Engineer: How does this 68-residue minibinder sit on its target, a bacterial DUF4258 domain-containing protein?

The target sequence is: MIEEIRQKVRQNQWEFSQHAVNQSILRQISVQELREAMEQSEIIEDYPADKYGASCLLLGFTLINRALHIHCSYPSRPLLKIITLYEPDPNLWIDFKSRITPDVN

The starting design is: MKELTLKISEYEATVEAPEEPQKRYQYFLFKKGNIQVLIQVKKVKESYDVSLFLLENGRVIEFINIII

Predicted starting complex, target first:
Amino acid sequence: MIEEIRQKVRQNQWEFSQHAVNQSILRQISVQELREAMEQSEIIEDYPADKYGASCLLLGFTLINRALHIHCSYPSRPLLKIITLYEPDPNLWIDFKSRITPDVN
Amino acid sequence: MKELTLKISEYEATVEAPEEPQKRYQYFLFKKGNIQVLIQVKKVKESYDVSLFLLENGRVIEFINIII
């Protein structure tokens, strides 16, 4: 699936939700940085029953090592949909890809 | 300032971009009826990283990203 996602981006067969555009402005993440991150990204969470359609969370890095999380649709759609994006908060994620779960004892 | 003429679909806009490399993107918004063209520009070394988004009634219907 990840290679199909990369191909959608390379072939310019992708689209943005308005929320994703707004987040790119707020977080200063350009489309070029998103291309860089998605080229070598990995799927870190899978959401086959997402309320907006099957989707997944990617982790990728820009050329200057800026870590990005990208929430996108499955590549089975004609256009890959970018749903949202952000930099992972180190208070919520270990190594950018494992959720921090509070220890309850 | 440097003048850039940018196109998306049938729309054309001219923006003034900084001549020195920037840490942040500059944003330009053009409105005509239910159409909006949002432009992001950043000077990176000797090039400009430019993105254009075409919105219709708040929905993104096309985008372009280019280095010029």

Analyst: It lays its strands against the target. Binder F53, V60 and F63 cover a hydrophobic patch formed by target W14, F16, V21 and V31, while binder Y27 and L38 rest on target I25. Binder Y25, Y27, D49 and N65 supply hydrogen bonds. All structures and outcomes here are computed predictions, with no experimental test behind them.

Engineer: Taking that as the working design, what do the binder swaps F53→Y and G58→N do?

Analyst: Predicted affinity decreases. F53 lies against target F16, V21 and V31, where an added hydroxyl may be costly to bury, and G58 only grazes target Q18. The candidate has no reliable pose, so that explanation is an inference from the old contacts.

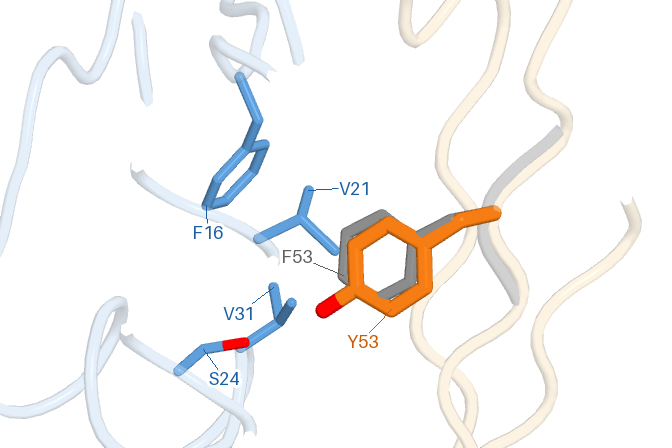
F53→Y is overlaid on the earlier pose beside target F16, V21 and V31, with the old side chain gray, the new one orange and target residues blue. Only one of the repeated predictions is pictured each time, with dashes for its possible hydrogen bonds; the description keeps to bonds found in a majority of the models.

Engineer: What about Y25→S with D49→N?

Analyst: Predicted binding is reduced. The binder's loop residue Y25 packs against target Q28 and S30 and hydrogen-bonds to both, while D49 also bonds to target S30. Serine removes the ring and asparagine the charge. Either could matter, but the new contacts are uncertain.

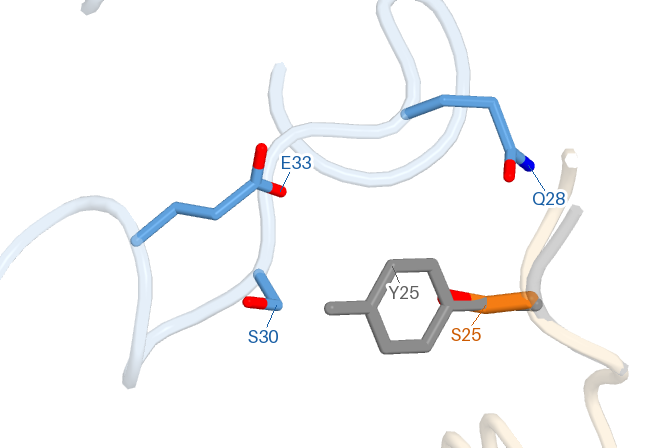
Y25→S is overlaid on the earlier pose near target Q28, S30 and E33.

Engineer: And Y25→W with D49→E at those same positions?

Analyst: This pair also decreases predicted affinity. Tryptophan keeps an aromatic ring and glutamate a negative charge, but both are larger and might crowd each other around target S30. Without a dependable pose, neither swap can be singled out.

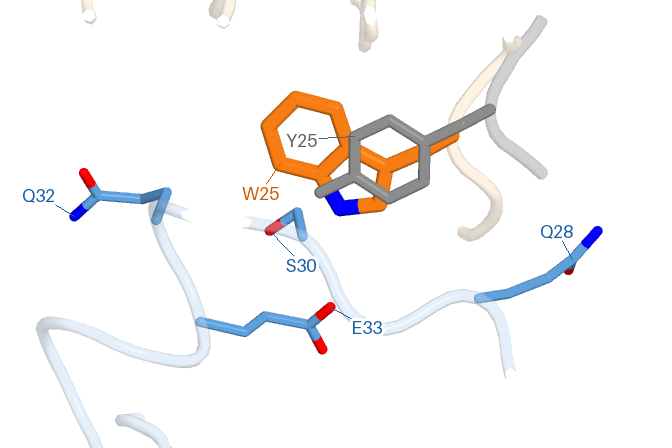
Y25→W is shown with target Q28, S30, Q32 and E33.

Engineer: How does a candidate with Y27→R and F63→I fare?

Analyst: Its predicted binding is reduced. Y27 hydrogen-bonds to target Q28 and the backbone of target I25, and F63 leans on target W14 and F16. Losing both rings may cost packing, though where their replacements sit is unresolved.

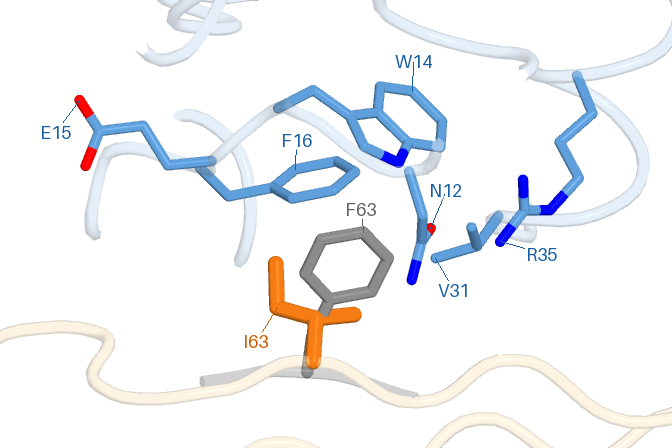
F63→I is overlaid on the earlier pose near target W14, F16 and V31.

Engineer: Suppose the swaps are R24→K and Y27→E.

Analyst: Predicted affinity decreases. Both original residues touch target Q28. Lysine preserves the positive charge, whereas glutamate would bring a carboxylate near the hydrophobic target I25. That is a plausible penalty, with no trustworthy pose to confirm it.

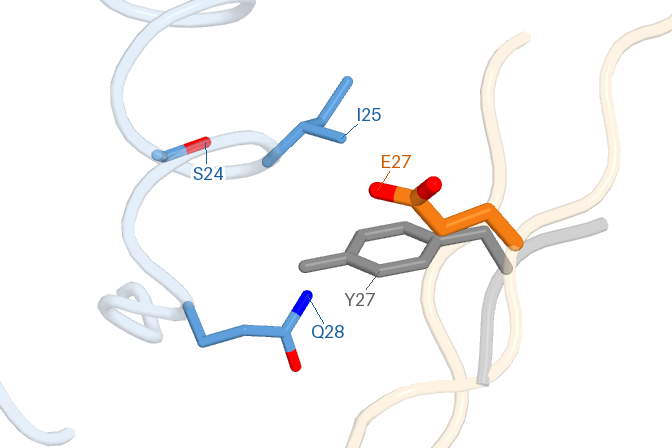
Y27→E appears beside target S24, I25 and Q28.

Engineer: What happens with Q40→N and N65→V?

Analyst: They reduce predicted binding. Q40 only brushes target S24, I25 and S30, while N65 rests on target V31 and Q32 and hydrogen-bonds to target R35. A valine side chain cannot make that bond, which may contribute, although the candidate's placement is uncertain.

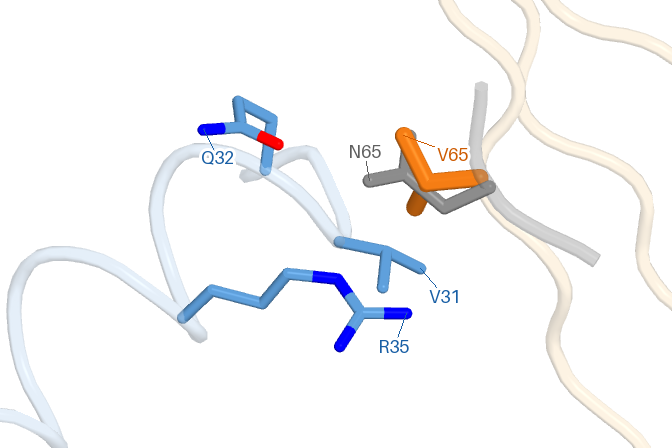
N65→V is overlaid on the earlier pose by target V31, Q32 and R35.

Engineer: How about Y27→N together with N65→P?

Analyst: Here too, predicted affinity decreases. Asparagine probably cannot span tyrosine's distance to target I25 and Q28. Proline lacks a backbone amide hydrogen and may distort the binder strand facing target R35. No clear pose emerges to separate these possibilities.

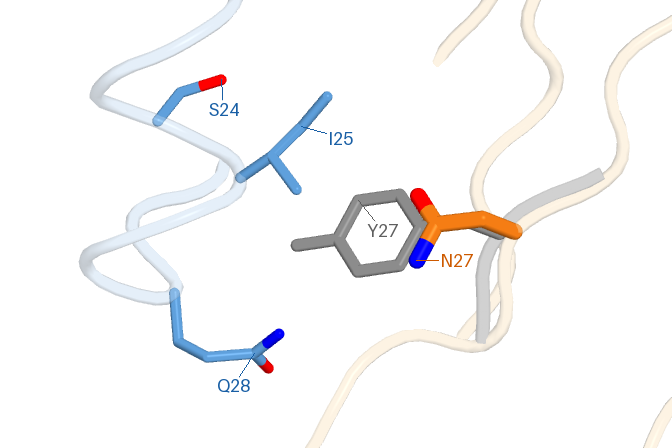
Y27→N is overlaid on the earlier pose near target S24, I25 and Q28.

Engineer: What comes of D49→Q and G58→L?

Analyst: Predicted binding is reduced. Glutamine lengthens and neutralizes the side chain that bonds to target S30. Near target Q18, leucine may strain a binder loop that benefits from glycine's flexibility. The new geometry is too uncertain to say more.

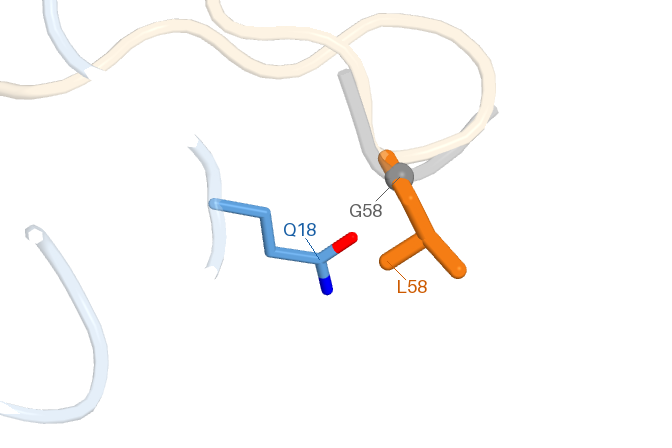
G58→L is overlaid on the earlier pose next to target Q18.

Engineer: And Y25→H paired with D49→N?

Analyst: That decreases predicted affinity, so the start remains the working design. Histidine offers target Q28 and S30 a smaller ring, but its contacts cannot be assigned. This candidate shares D49→N with the Y25→S one, so that swap could account for both results.

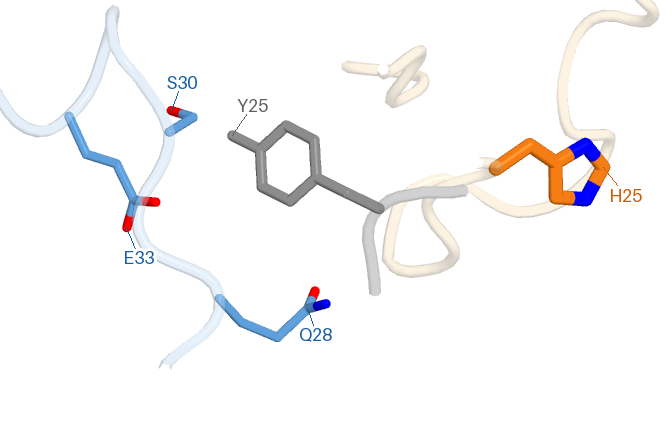
Y25→H is overlaid on the earlier pose beside target Q28, S30 and E33.

Engineer: What do Y27→V and L38→F do?

Analyst: Predicted affinity increases, and this becomes the working design. V27 gives up tyrosine's hydrogen bonds and its contact with target Q28, yet still touches target I25. F38 packs there as leucine does, and binder Q40 now joins them. Closer nonpolar packing around that helix residue may outweigh the lost bonds, but the credit belongs to the pair.

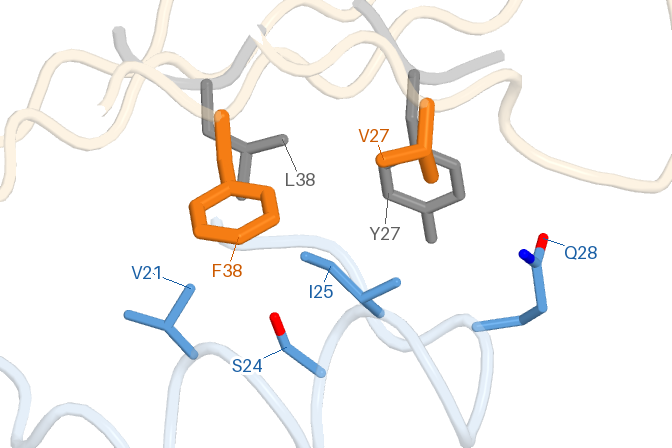
Y27→V and L38→F are shown with target V21, S24, I25 and Q28.

Engineer: From there, what about R24→T and V60→L?

Analyst: Predicted binding is greatly reduced. In the working design, R24 lies against target Q28, and V60 nestles among target F16, Q18 and V21. Threonine may be too short for the former site or leucine too bulky for the latter, but there is no reliable pose to tell.

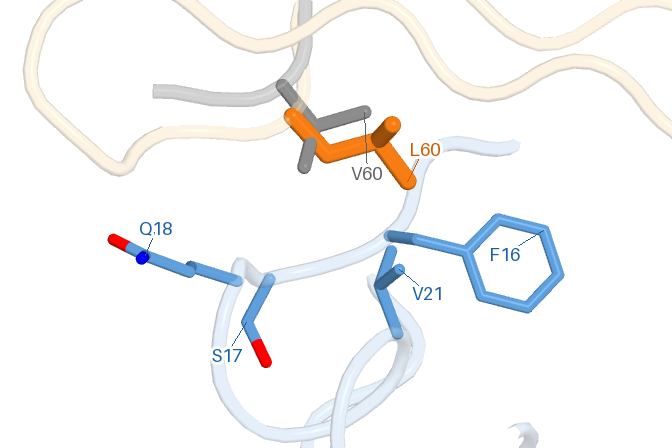
V60→L is overlaid on the earlier pose among target F16, Q18 and V21.

Engineer: How do K23→I and D49→N compare?

Analyst: Predicted affinity decreases sharply. K23 has no consistent target contact, so suspicion falls on altering D49's hydrogen bond to target S30, since an amide is generally a weaker acceptor than a carboxylate. The candidate's placement is unresolved, however, and isoleucine could also disturb the binder loop.

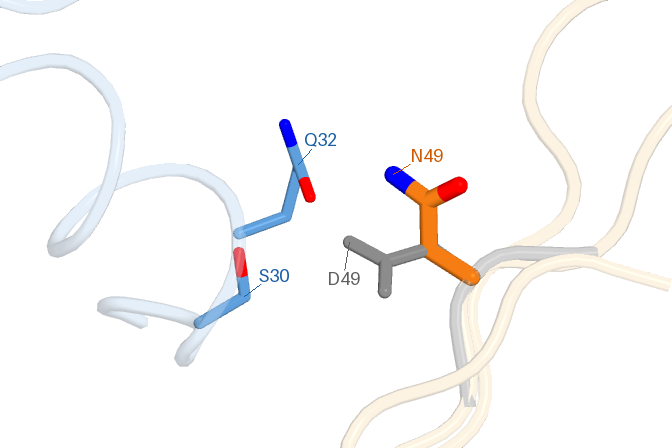
D49→N is overlaid on the earlier pose by target S30 and Q32.

Engineer: What if the candidate carries Q40→V and F53→V?

Analyst: There is a large decrease in predicted affinity. Q40 packs against target I25, and F53 reaches target F16, V21 and V31. Two short valines might leave gaps at both sites, though their actual contacts are unknown.

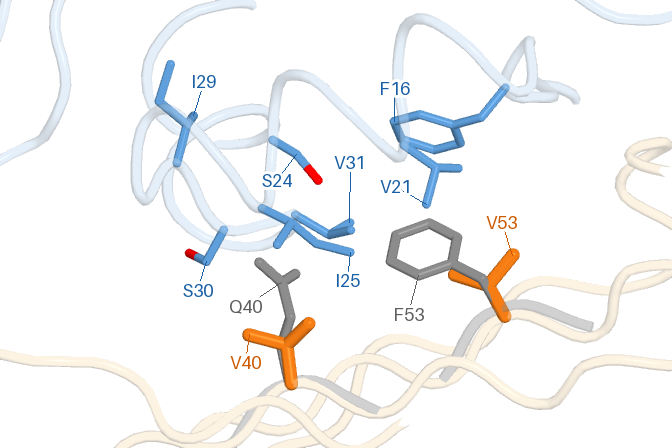
F53→V and Q40→V are overlaid on the earlier pose near target F16, V21, I25 and V31.

Engineer: And F53→A with V60→I?

Analyst: Predicted binding is strongly reduced. Both original residues cover target F16 and V21. Alanine strips away most of one side chain, and isoleucine's extra carbon presumably cannot compensate. No dependable pose is available to check that reading.

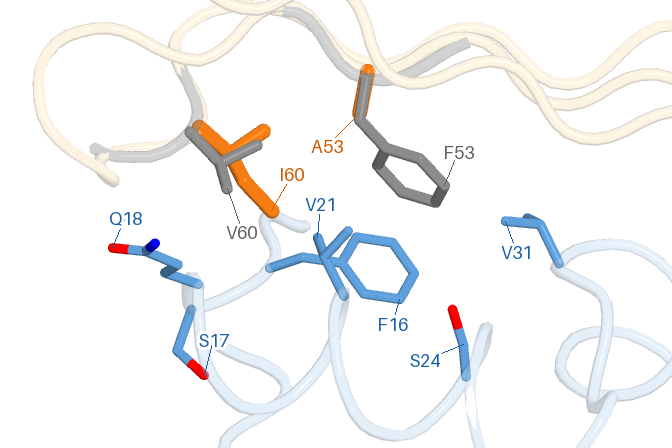
V60→I and F53→A are overlaid on the earlier pose beside target F16, Q18, V21 and V31.

Engineer: What is the effect of D49→Y and N65→I?

Analyst: Predicted affinity decreases steeply, and the working design stays as it is. The swaps replace the small polar partners of target S30 and R35 with bulkier, more hydrophobic groups. Lost hydrogen bonds are a reasonable guess, since the new arrangement is unclear.

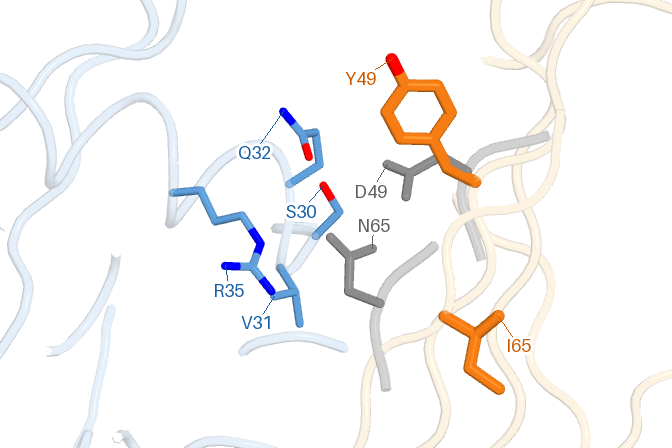
N65→I and D49→Y are overlaid on the earlier pose near target S30, V31, Q32 and R35.

Engineer: How about V27→S and F53→L?

Analyst: Predicted binding is greatly improved, so both swaps enter the working design. S27 still touches target I25, and L53 keeps target F16 and V31 while releasing target V21. The pose also shifts. Binder L29 reaches target I25, binder Q36 hydrogen-bonds to target Q18, and binder Y25 meets target E33. In exchange, Y25 loses its packing on target Q28 and its bond to target S30, and binder Q40 leaves target I25. The smaller side chains may let the binder settle differently, with leucine retaining a reach that valine and alanine lack. Neither swap is tested alone.

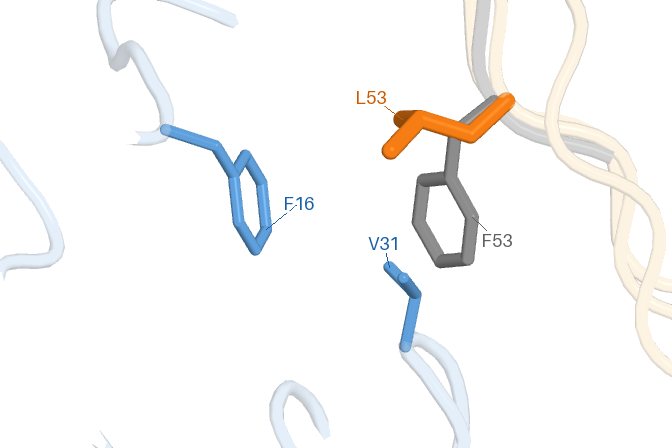
F53→L is shown against target F16 and V31, with the old binder laid onto the new pose.

Engineer: What happens with Y25→W and F38→L?

Analyst: Predicted affinity increases, and both are carried forward. W25 keeps tyrosine's contacts with target S30 and E33, adds target Q32, and hydrogen-bonds to target E33, as suits an indole NH near a carboxylate. F38 spans target V21, S24, I25 and V31, whereas the restored L38 touches only target I25. Elsewhere, binder S51 bonds to the backbone of target Q32, binder N65 also bonds to that residue, and binder L55 meets target F16. The earlier Y25→W candidate has D49→E and different surroundings, either of which might explain its opposite outcome.

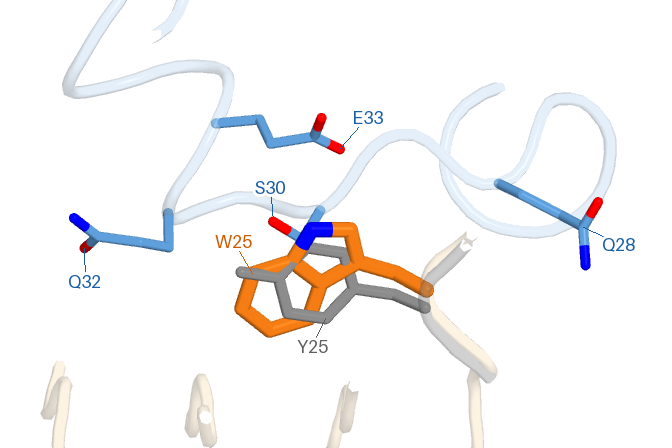
Y25→W appears alongside target Q28, S30, Q32 and E33.

Engineer: Which design is best overall?

Analyst: This working design is, with predicted binding greatly improved over the start. Its net swaps are Y25→W, Y27→S and F53→L.

Its sequence is: MKELTLKISEYEATVEAPEEPQKRWQSFLFKKGNIQVLIQVKKVKESYDVSLLLLENGRVIEFINIII

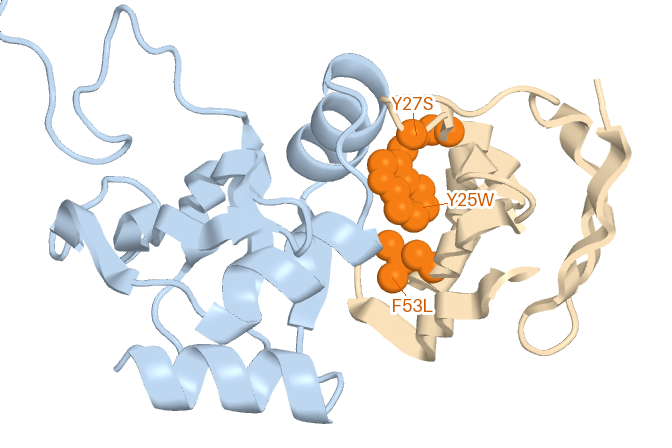
The whole final complex shows the target in pale blue, the binder in pale orange and side chains that differ from the start as orange spheres.

Engineer: So what does this target want from a binder?

Analyst: The predictions favor medium-sized hydrophobic side chains at the center. Binder L53, L55 and V60 gather on target F16, binder L29 and L38 cover target I25, and binder L53 and F63 contact target V31. Position 27 can be small, and the backbones of binder G58 and V60 pair with those of target F16 and W14.

Around that core, they favor a large aromatic hydrogen-bond donor at binder position 25, facing target E33. Polar binder residues Q36 and Q40 bond to target Q18 and S24, respectively, binder S51 and N65 bond to target Q32, and binder R24 forms a salt bridge with target E87.

They disfavor candidates that replace binder D49, put a charge at position 27, make position 65 nonpolar, enlarge positions 58 or 60, or give position 53 a tyrosine or a side chain as short as valine. Because every swap comes paired with another, these cautions apply most firmly to the combinations tried.